Q: A tyrosine on a strand stands out in this site, which is otherwise made of helices and loops. It belongs to a DUF5615 domain-containing protein from Acidobacteriota, our target: MNIRFQADNDLKFGIVKAVRRREPAIAFASAQEAGLEGISDPDLLDRAASENRILVSHDRRTMLEHFRAHLAAGKSSPGVLIVSQGAPIGLVAEAIVYIWSLADPQELRNQAYYLPSLSRHVFAR

The starting binder is a nanobody: DVQLQESGGGLVQAGGSLRLSCAASGSISDFLIIGWWRQAPGKEREFVARIFDGRTTRLADSVKGRFTISIDSAENTLALQMNRLKPEDTAVYYCFAFVGRGYWGQGTQVTVSS

This is the structural model for those sequences.
């Protein structure tokens, strides 16, 4: 029950609301609540890691590049979830609740997953 | 839509073993989460075991060391090997899969006699 989430600036707020409505016990910080206006992707990855939060983002072309760079710099991350821009909010929220209830943090550490397709993004070693 | 069908339930004496199987209509390798829950009479459905991303397992503390969860990719089935069964393992066992959304099987009865 220890997985926590951080929405980036471009994540539809409806996703955060839908997750909270489904399971109020989930710690899911909105970008507004965390004061993320103007933050760069590298700084956001650092901040999410320091706060032990999985970063949830719509597929921005460069987020995975920045995540790869974060890991290549020897930094760790609780993980990243990439949500397709047109994904149905209800399915995305349901997926996040299942991950929260059923995944172990170590299974998500330094990994990126696409939602709701649920494929893992594979990084070369 | 994914259809899940459990099999292998039955009556077994305490200390015995039983193997449950779950056949899936979709490719199990595409499932982010696949696993087993159980529900005893008068109790809430509880977690037993699951495989995450086809790679790592988690088992409930009450079954660790006794149960093993596995995927047979060739048969496209999920299995639960249950050893050293106790009367408190008596329940209906449900297969669950998450692939875009949650899917449940109809359940198979396991009864462990003293």
């Amino acid at each position: 029950m220890n997985i926590r989430f951080q929405a980036d600036n471009d994540l539809k707020f409806g996703i955060v609301k839908a997750v909270r409505r489904r399971e109020p016990a989930i710690a899911f910080a909105s970008a507004q609540e965390a004061g993320l206006e103007g933050i760069s992707d590298p700084d956001l990855l650092d901040r999410a890691a320091s706060e032990n939060r999985i970063l949830v983002s719509h597929d921005r072309r460069t987020m995975l590049e920045h995540f790869r760079a974060h890991l290549a710099a020897g930094k760790s991350s609780p993980g990243v979830l990439i949500v397709s821009q047109g994904a149905p909010i209800g399915l995305v929220a349901e997926a996040i609740v299942y991950i929260w209830s059923l995944a172990d943090p170590q299974e998500l550490r330094n990994q990126a997953y696409y939602l709701p397709s649920l494929s893992r993004h594979v990084f070369a070693r | 839509d994914v259809q899940l069908q459990e099999s292998g339930g039955g009556l077994v004496q305490a200390g015995g073993s039983l193997r449950l199987s779950c056949a899936a209509s979709g490719s199990i390798s595409d499932f982010l989460i696949i696993g087993w829950w159980r529900q005893a009479p008068g109790k809430e459905r509880e977690f037993v075991a699951r495989i995450f991303d086809g790679r790592t397992t988690r088992l409930a503390d009450s079954v660790k060391g006794r149960f093993t969860i596995s995927i047979d990719s060739a048969e496209n089935t999920l299995a639960l090997q249950m050893n050293r069964l106790k009367p408190e393992d008596t329940a209906v066992y449900y297969c669950f899969a998450f692939v875009g959304r949650g899917y449940w099987g109809q359940g198979t009865q396991v009864t462990v006699s003293s």

How do the two meet?

A: The structures and binding outcomes here all come from prediction, not measurement. Numbering runs sequentially along each chain, with no antibody scheme. The tyrosine is the target's Y113, contacted by binder L32, F52 and D53. The binder's CDR2 loop also forms salt bridges with target D104, E107 and R120, while CDR3 lies against target Y98 and L118. Each variant is compared with the parent, the best design up to that point.

Q: Does V99P make the binder bind the target better?

A: Yes, predicted binding goes up. Binder V99, in CDR3, has no steady contact with the target, while proline grazes the target loop of P116, S117 and L118. Such light contact explains little, though proline may help by stiffening CDR3. V99P is carried forward.

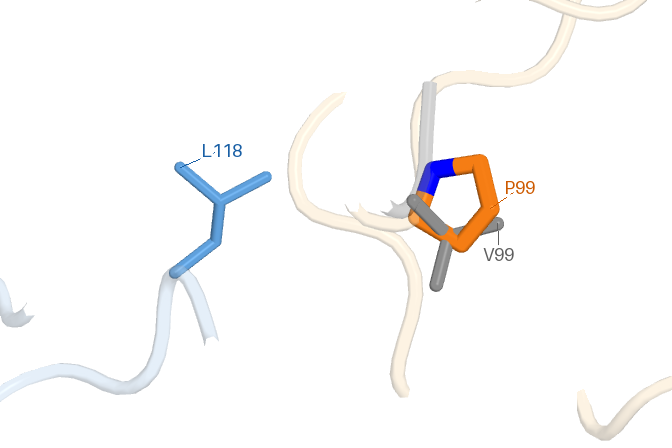
V99P near target L118, with the old side chain in gray, the new one in orange and the target in blue. Dashes in these pictures mark polar contacts in a single prediction; only those that persist from model to model count as bonds in the text.

Q: How would you describe the impact of F98L on binding?

A: Positive, according to the prediction. Binder F98, in CDR3, packs against target A95, Y98 and L118. Leucine gives up A95 but keeps the other two, so the gain may come from a more comfortable fit for the smaller side chain. F98L joins V99P in the parent.

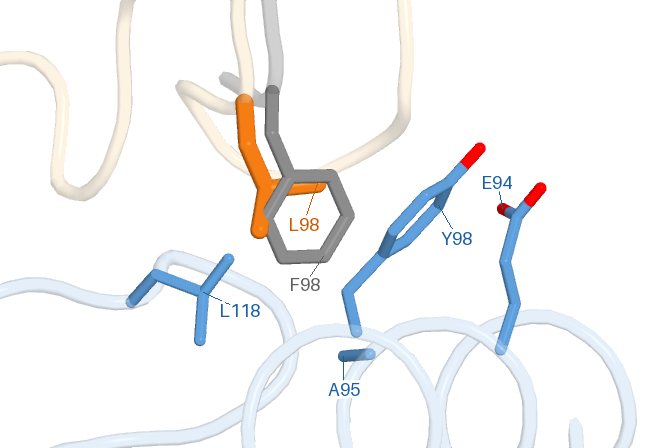
F98L with target E94, A95, Y98 and L118.

Q: Is the L32K variant a gain or a loss for binding?

A: A large predicted loss. Binder L32, in CDR1, rests on target I99, Y113 and L118 in the parent. Lysine keeps only L118, probably because a charge sits badly on this hydrophobic patch. New contacts elsewhere, binder F47 with target L102 and binder P99 with target S117, do not compensate.

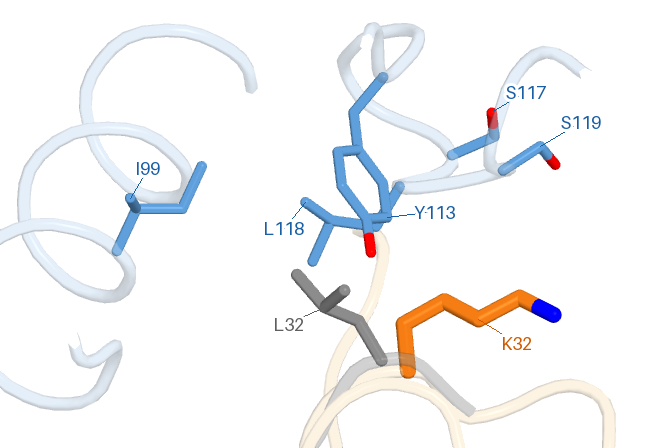
L32K with target I99, Y113, S117, L118 and S119.

Q: How does F52S alter the way the binder recognises the target?

A: Predicted recognition worsens sharply. The ring of binder F52, in CDR2, lies against target A103, E107, L108 and Y113. With serine, no reliable binding arrangement emerges, so new contacts cannot be described. Presumably a small polar side chain cannot replace that broad nonpolar surface.

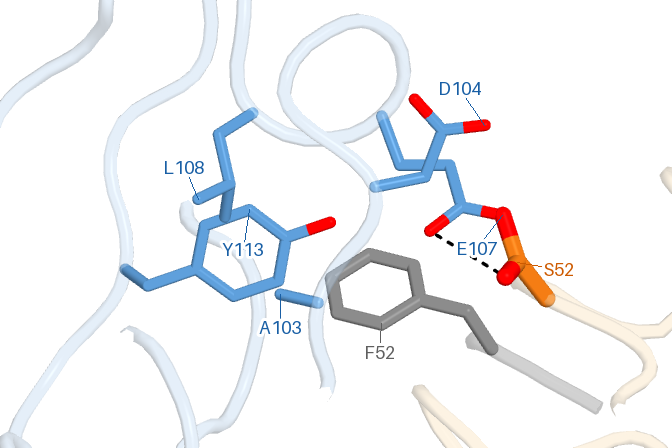
F52S with target A103, D104, E107, L108 and Y113.

Q: Is the G102T variant a poorer binder than the parent?

A: Yes, it is predicted to be far poorer. Binder G102, in CDR3, only skims target E94 and Y98. Threonine packs against Y98, and binder F47 and F96 gain contact with target L102. Added contacts do not explain a loss; perhaps the loop needs glycine's small size or backbone freedom.

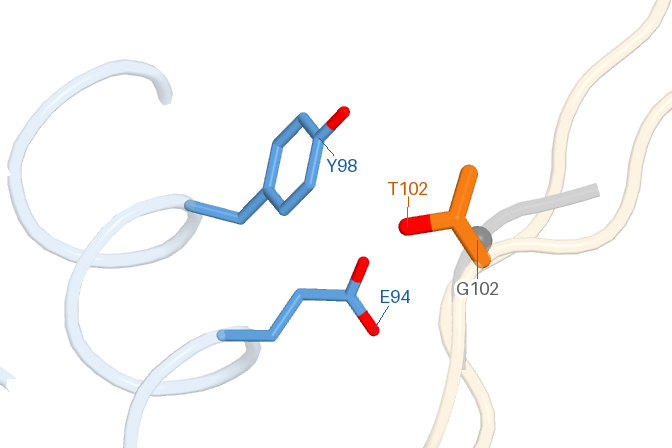
G102T beside target E94 and Y98.

Q: Is binding diminished in the F52P variant?

A: Yes, predicted binding is greatly diminished. The binder again loses the aromatic ring that meets target A103, E107, L108 and Y113, and its placement becomes uncertain. Proline is nonpolar, but it is probably too short to span those residues and may distort CDR2.

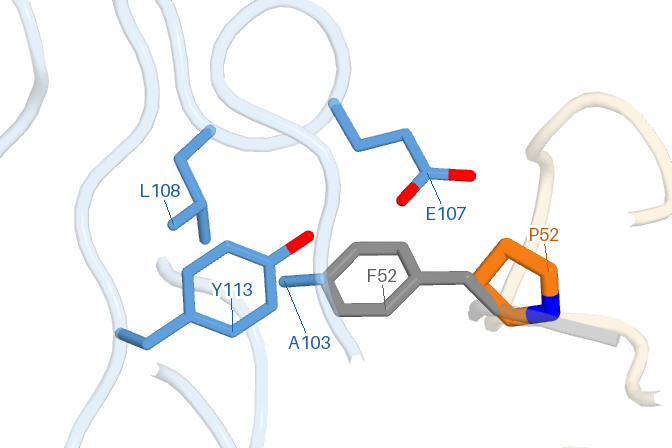
F52P laid onto the parent's pose, with target A103, E107, L108 and Y113.

Q: Does D53M make the binder bind better?

A: No, it is predicted to bind far worse. Binder D53, in CDR2, packs against target Y113, hydrogen-bonds to it and forms a salt bridge with target R120. Methionine lies against Y113 and S119 but makes neither polar interaction, and binder L32 loses its contact with Y113. Nonpolar contact seems a poor substitute for the carboxylate.

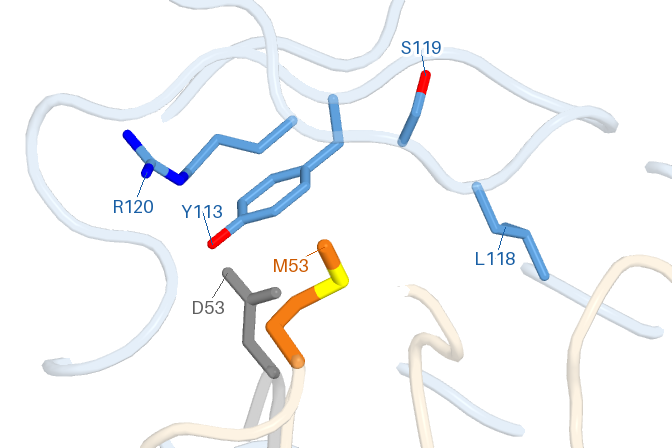
D53M with target Y113, L118, S119 and R120.

Q: What is the impact of L98I on binding?

A: Negative, the prediction says. At binder position 98, isoleucine meets target Y98 and L118 just as leucine does, so the contacts leave the drop unexplained. Branching closer to the backbone may suit the space less well.

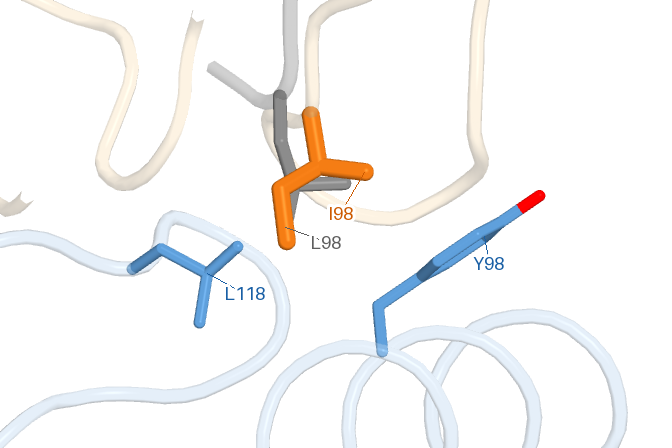
L98I with target Y98 and L118.

Q: Is the L98G variant a gain or a loss?

A: A heavy loss, as modelled. Without the leucine side chain, binder position 98 loses target Y98 and only brushes L118. Neighbouring binder P99 now packs against target A95 and L118, but apparently cannot make up for the missing hydrophobic bulk.

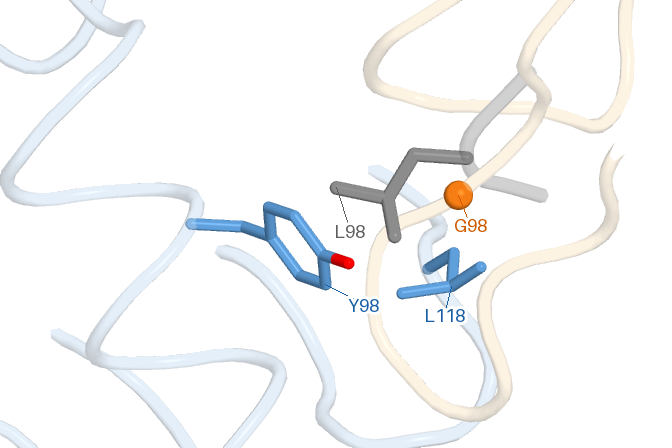
L98G with target Y98 and L118.

Q: How does R55Y alter recognition of the target?

A: Recognition is predicted to worsen. Binder R55, in CDR2, sits near target R120, a pairing of like charges that would normally repel. Tyrosine removes that pairing but makes only glancing contact with R120, and binder L32 loses target I99. The cause is unclear, though removing an apparent repulsion evidently does not guarantee a gain.

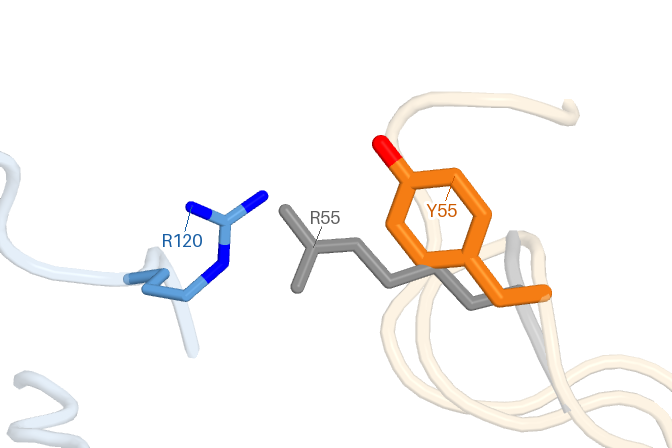
R55Y near target R120.

Q: Is the P99T variant a poorer binder than the parent?

A: No, it is predicted to be about equivalent. Proline and threonine at binder position 99 both lightly touch target S117 and L118. Since threonine does as well, rigidity alone is unlikely to explain proline's earlier advantage over valine. The parent keeps proline.

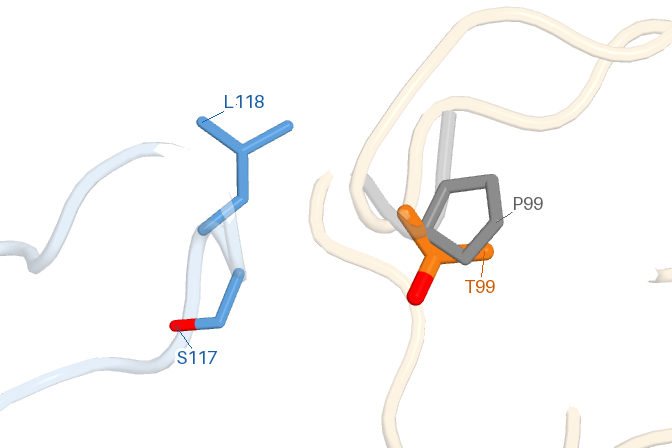
P99T beside target S117 and L118.

Q: Is binding diminished in the F52Y variant?

A: Yes, and steeply, in the prediction. Tyrosine at binder position 52 still meets target A103, E107 and Y113, and adds a hydrogen bond to Y113, but loses L108. Binder L32 also loses target I99, and binder D53 stops packing against Y113. The extra hydroxyl seems to disturb a close fit. Together with serine and proline, this suggests that the spot needs both the size and the nonpolar tip of phenylalanine.

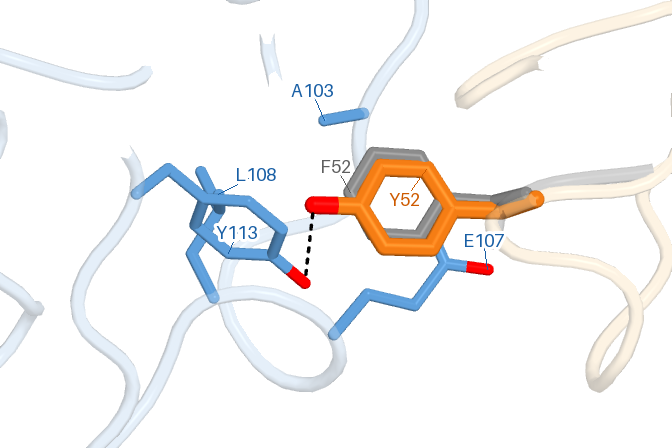
F52Y with target A103, E107, L108 and Y113.

Q: Does I33L make the binder bind better?

A: No, predicted binding goes down. Either side chain at binder position 33, in CDR1, packs against target L102, but with leucine the adjacent binder L32 loses target I99. Isoleucine's shape may help hold its neighbour in place.

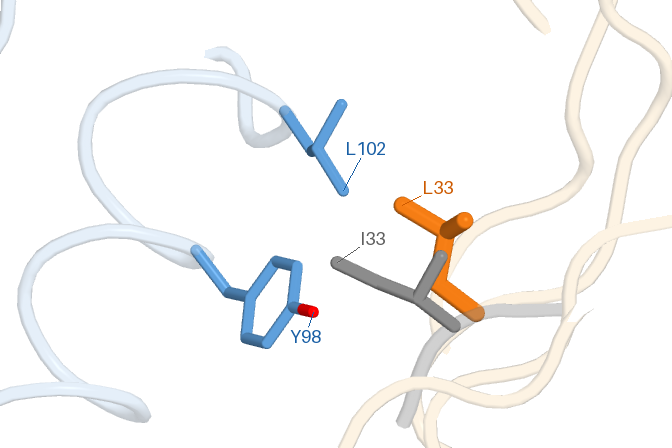
I33L with target Y98 and L102.

Q: How would you describe the impact of L32M?

A: Negligible, by the prediction. Methionine at binder position 32 covers target I99, Y113 and L118, as leucine does. Unlike lysine it is uncharged, which probably lets it sit comfortably on the patch. The parent keeps leucine.

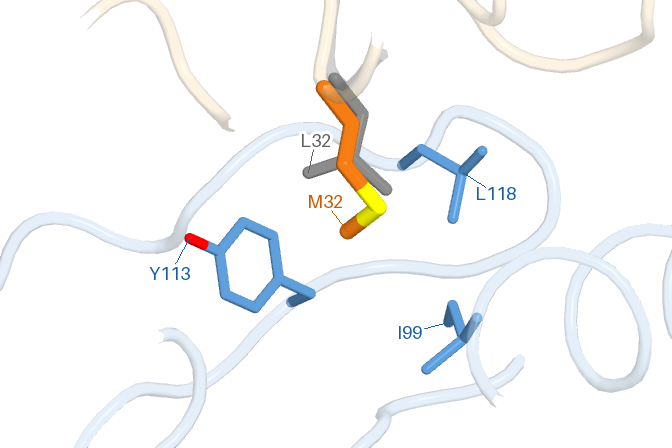
L32M with target I99, Y113 and L118.

Q: Is the L32E variant a gain or a loss?

A: A large loss is predicted. Glutamate at binder position 32 loses target I99 and Y113 and lies against L118 and S119 instead. Binder I33 gains target L118 and binder P99 gains target S117, without making up the difference. Both charges fare badly here while methionine is tolerated, which points to a need for a hydrophobic side chain.

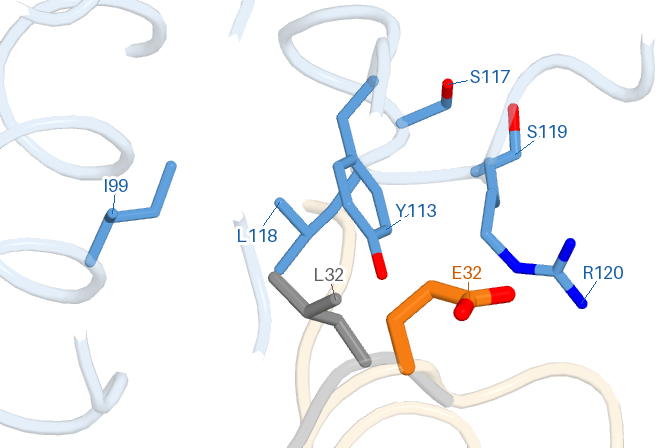
L32E with target I99, Y113, S117, L118, S119 and R120.

Q: How does G100N alter recognition of the target?

A: Predicted recognition improves. Binder G100, in CDR3, grazes target L91, A95, P116, S117 and L118, and asparagine grazes the same set apart from A95. The contacts do not account for the gain, although asparagine might steady the loop's shape. G100N is carried forward.

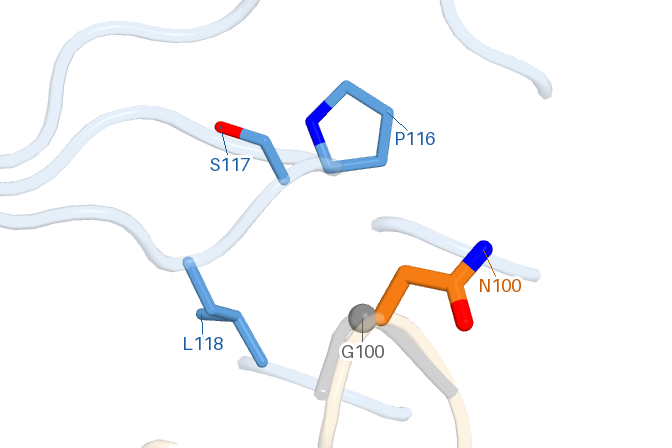
G100N near target P116, S117 and L118.

Q: Which design comes out best overall?

A: The one combining F98L, V99P and G100N, all in CDR3. It is predicted to bind far better than the starting nanobody, with a confidently modelled interface. Its sequence is: DVQLQESGGGLVQAGGSLRLSCAASGSISDFLIIGWWRQAPGKEREFVARIFDGRTTRLADSVKGRFTISIDSAENTLALQMNRLKPEDTAVYYCFALPNRGYWGQGTQVTVSS

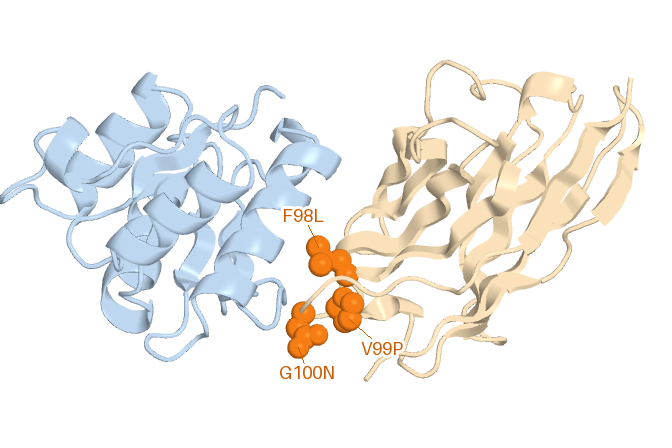
The final complex, with the target in pale blue, the binder in pale orange and the side chains changed by F98L, V99P and G100N as orange spheres.

Q: What does this target want from a binder?

A: The predictions favor closely fitted hydrophobic side chains with polar partners beside them. Around target Y113, that means phenylalanine at binder position 52, reaching L108; leucine or methionine at 32, covering I99 and L118; and aspartate at 53, pairing with Y113 and R120. Isoleucine at binder 33 suits target L102. Binder R50 and R58 form salt bridges with target D104, and R50 also with E107, though no variant tests their importance.

In CDR3, the predictions favor leucine at binder 98 against target Y98 and L118, proline or threonine at 99, asparagine at 100 and glycine at 102. They argue against a charge at binder 32, a smaller or hydroxyl-bearing residue at 52, methionine at 53, tyrosine at 55, glycine at 98 and threonine at 102. Even swaps between leucine and isoleucine lower predicted binding at 33 and 98, so shape appears to matter as well as hydrophobicity.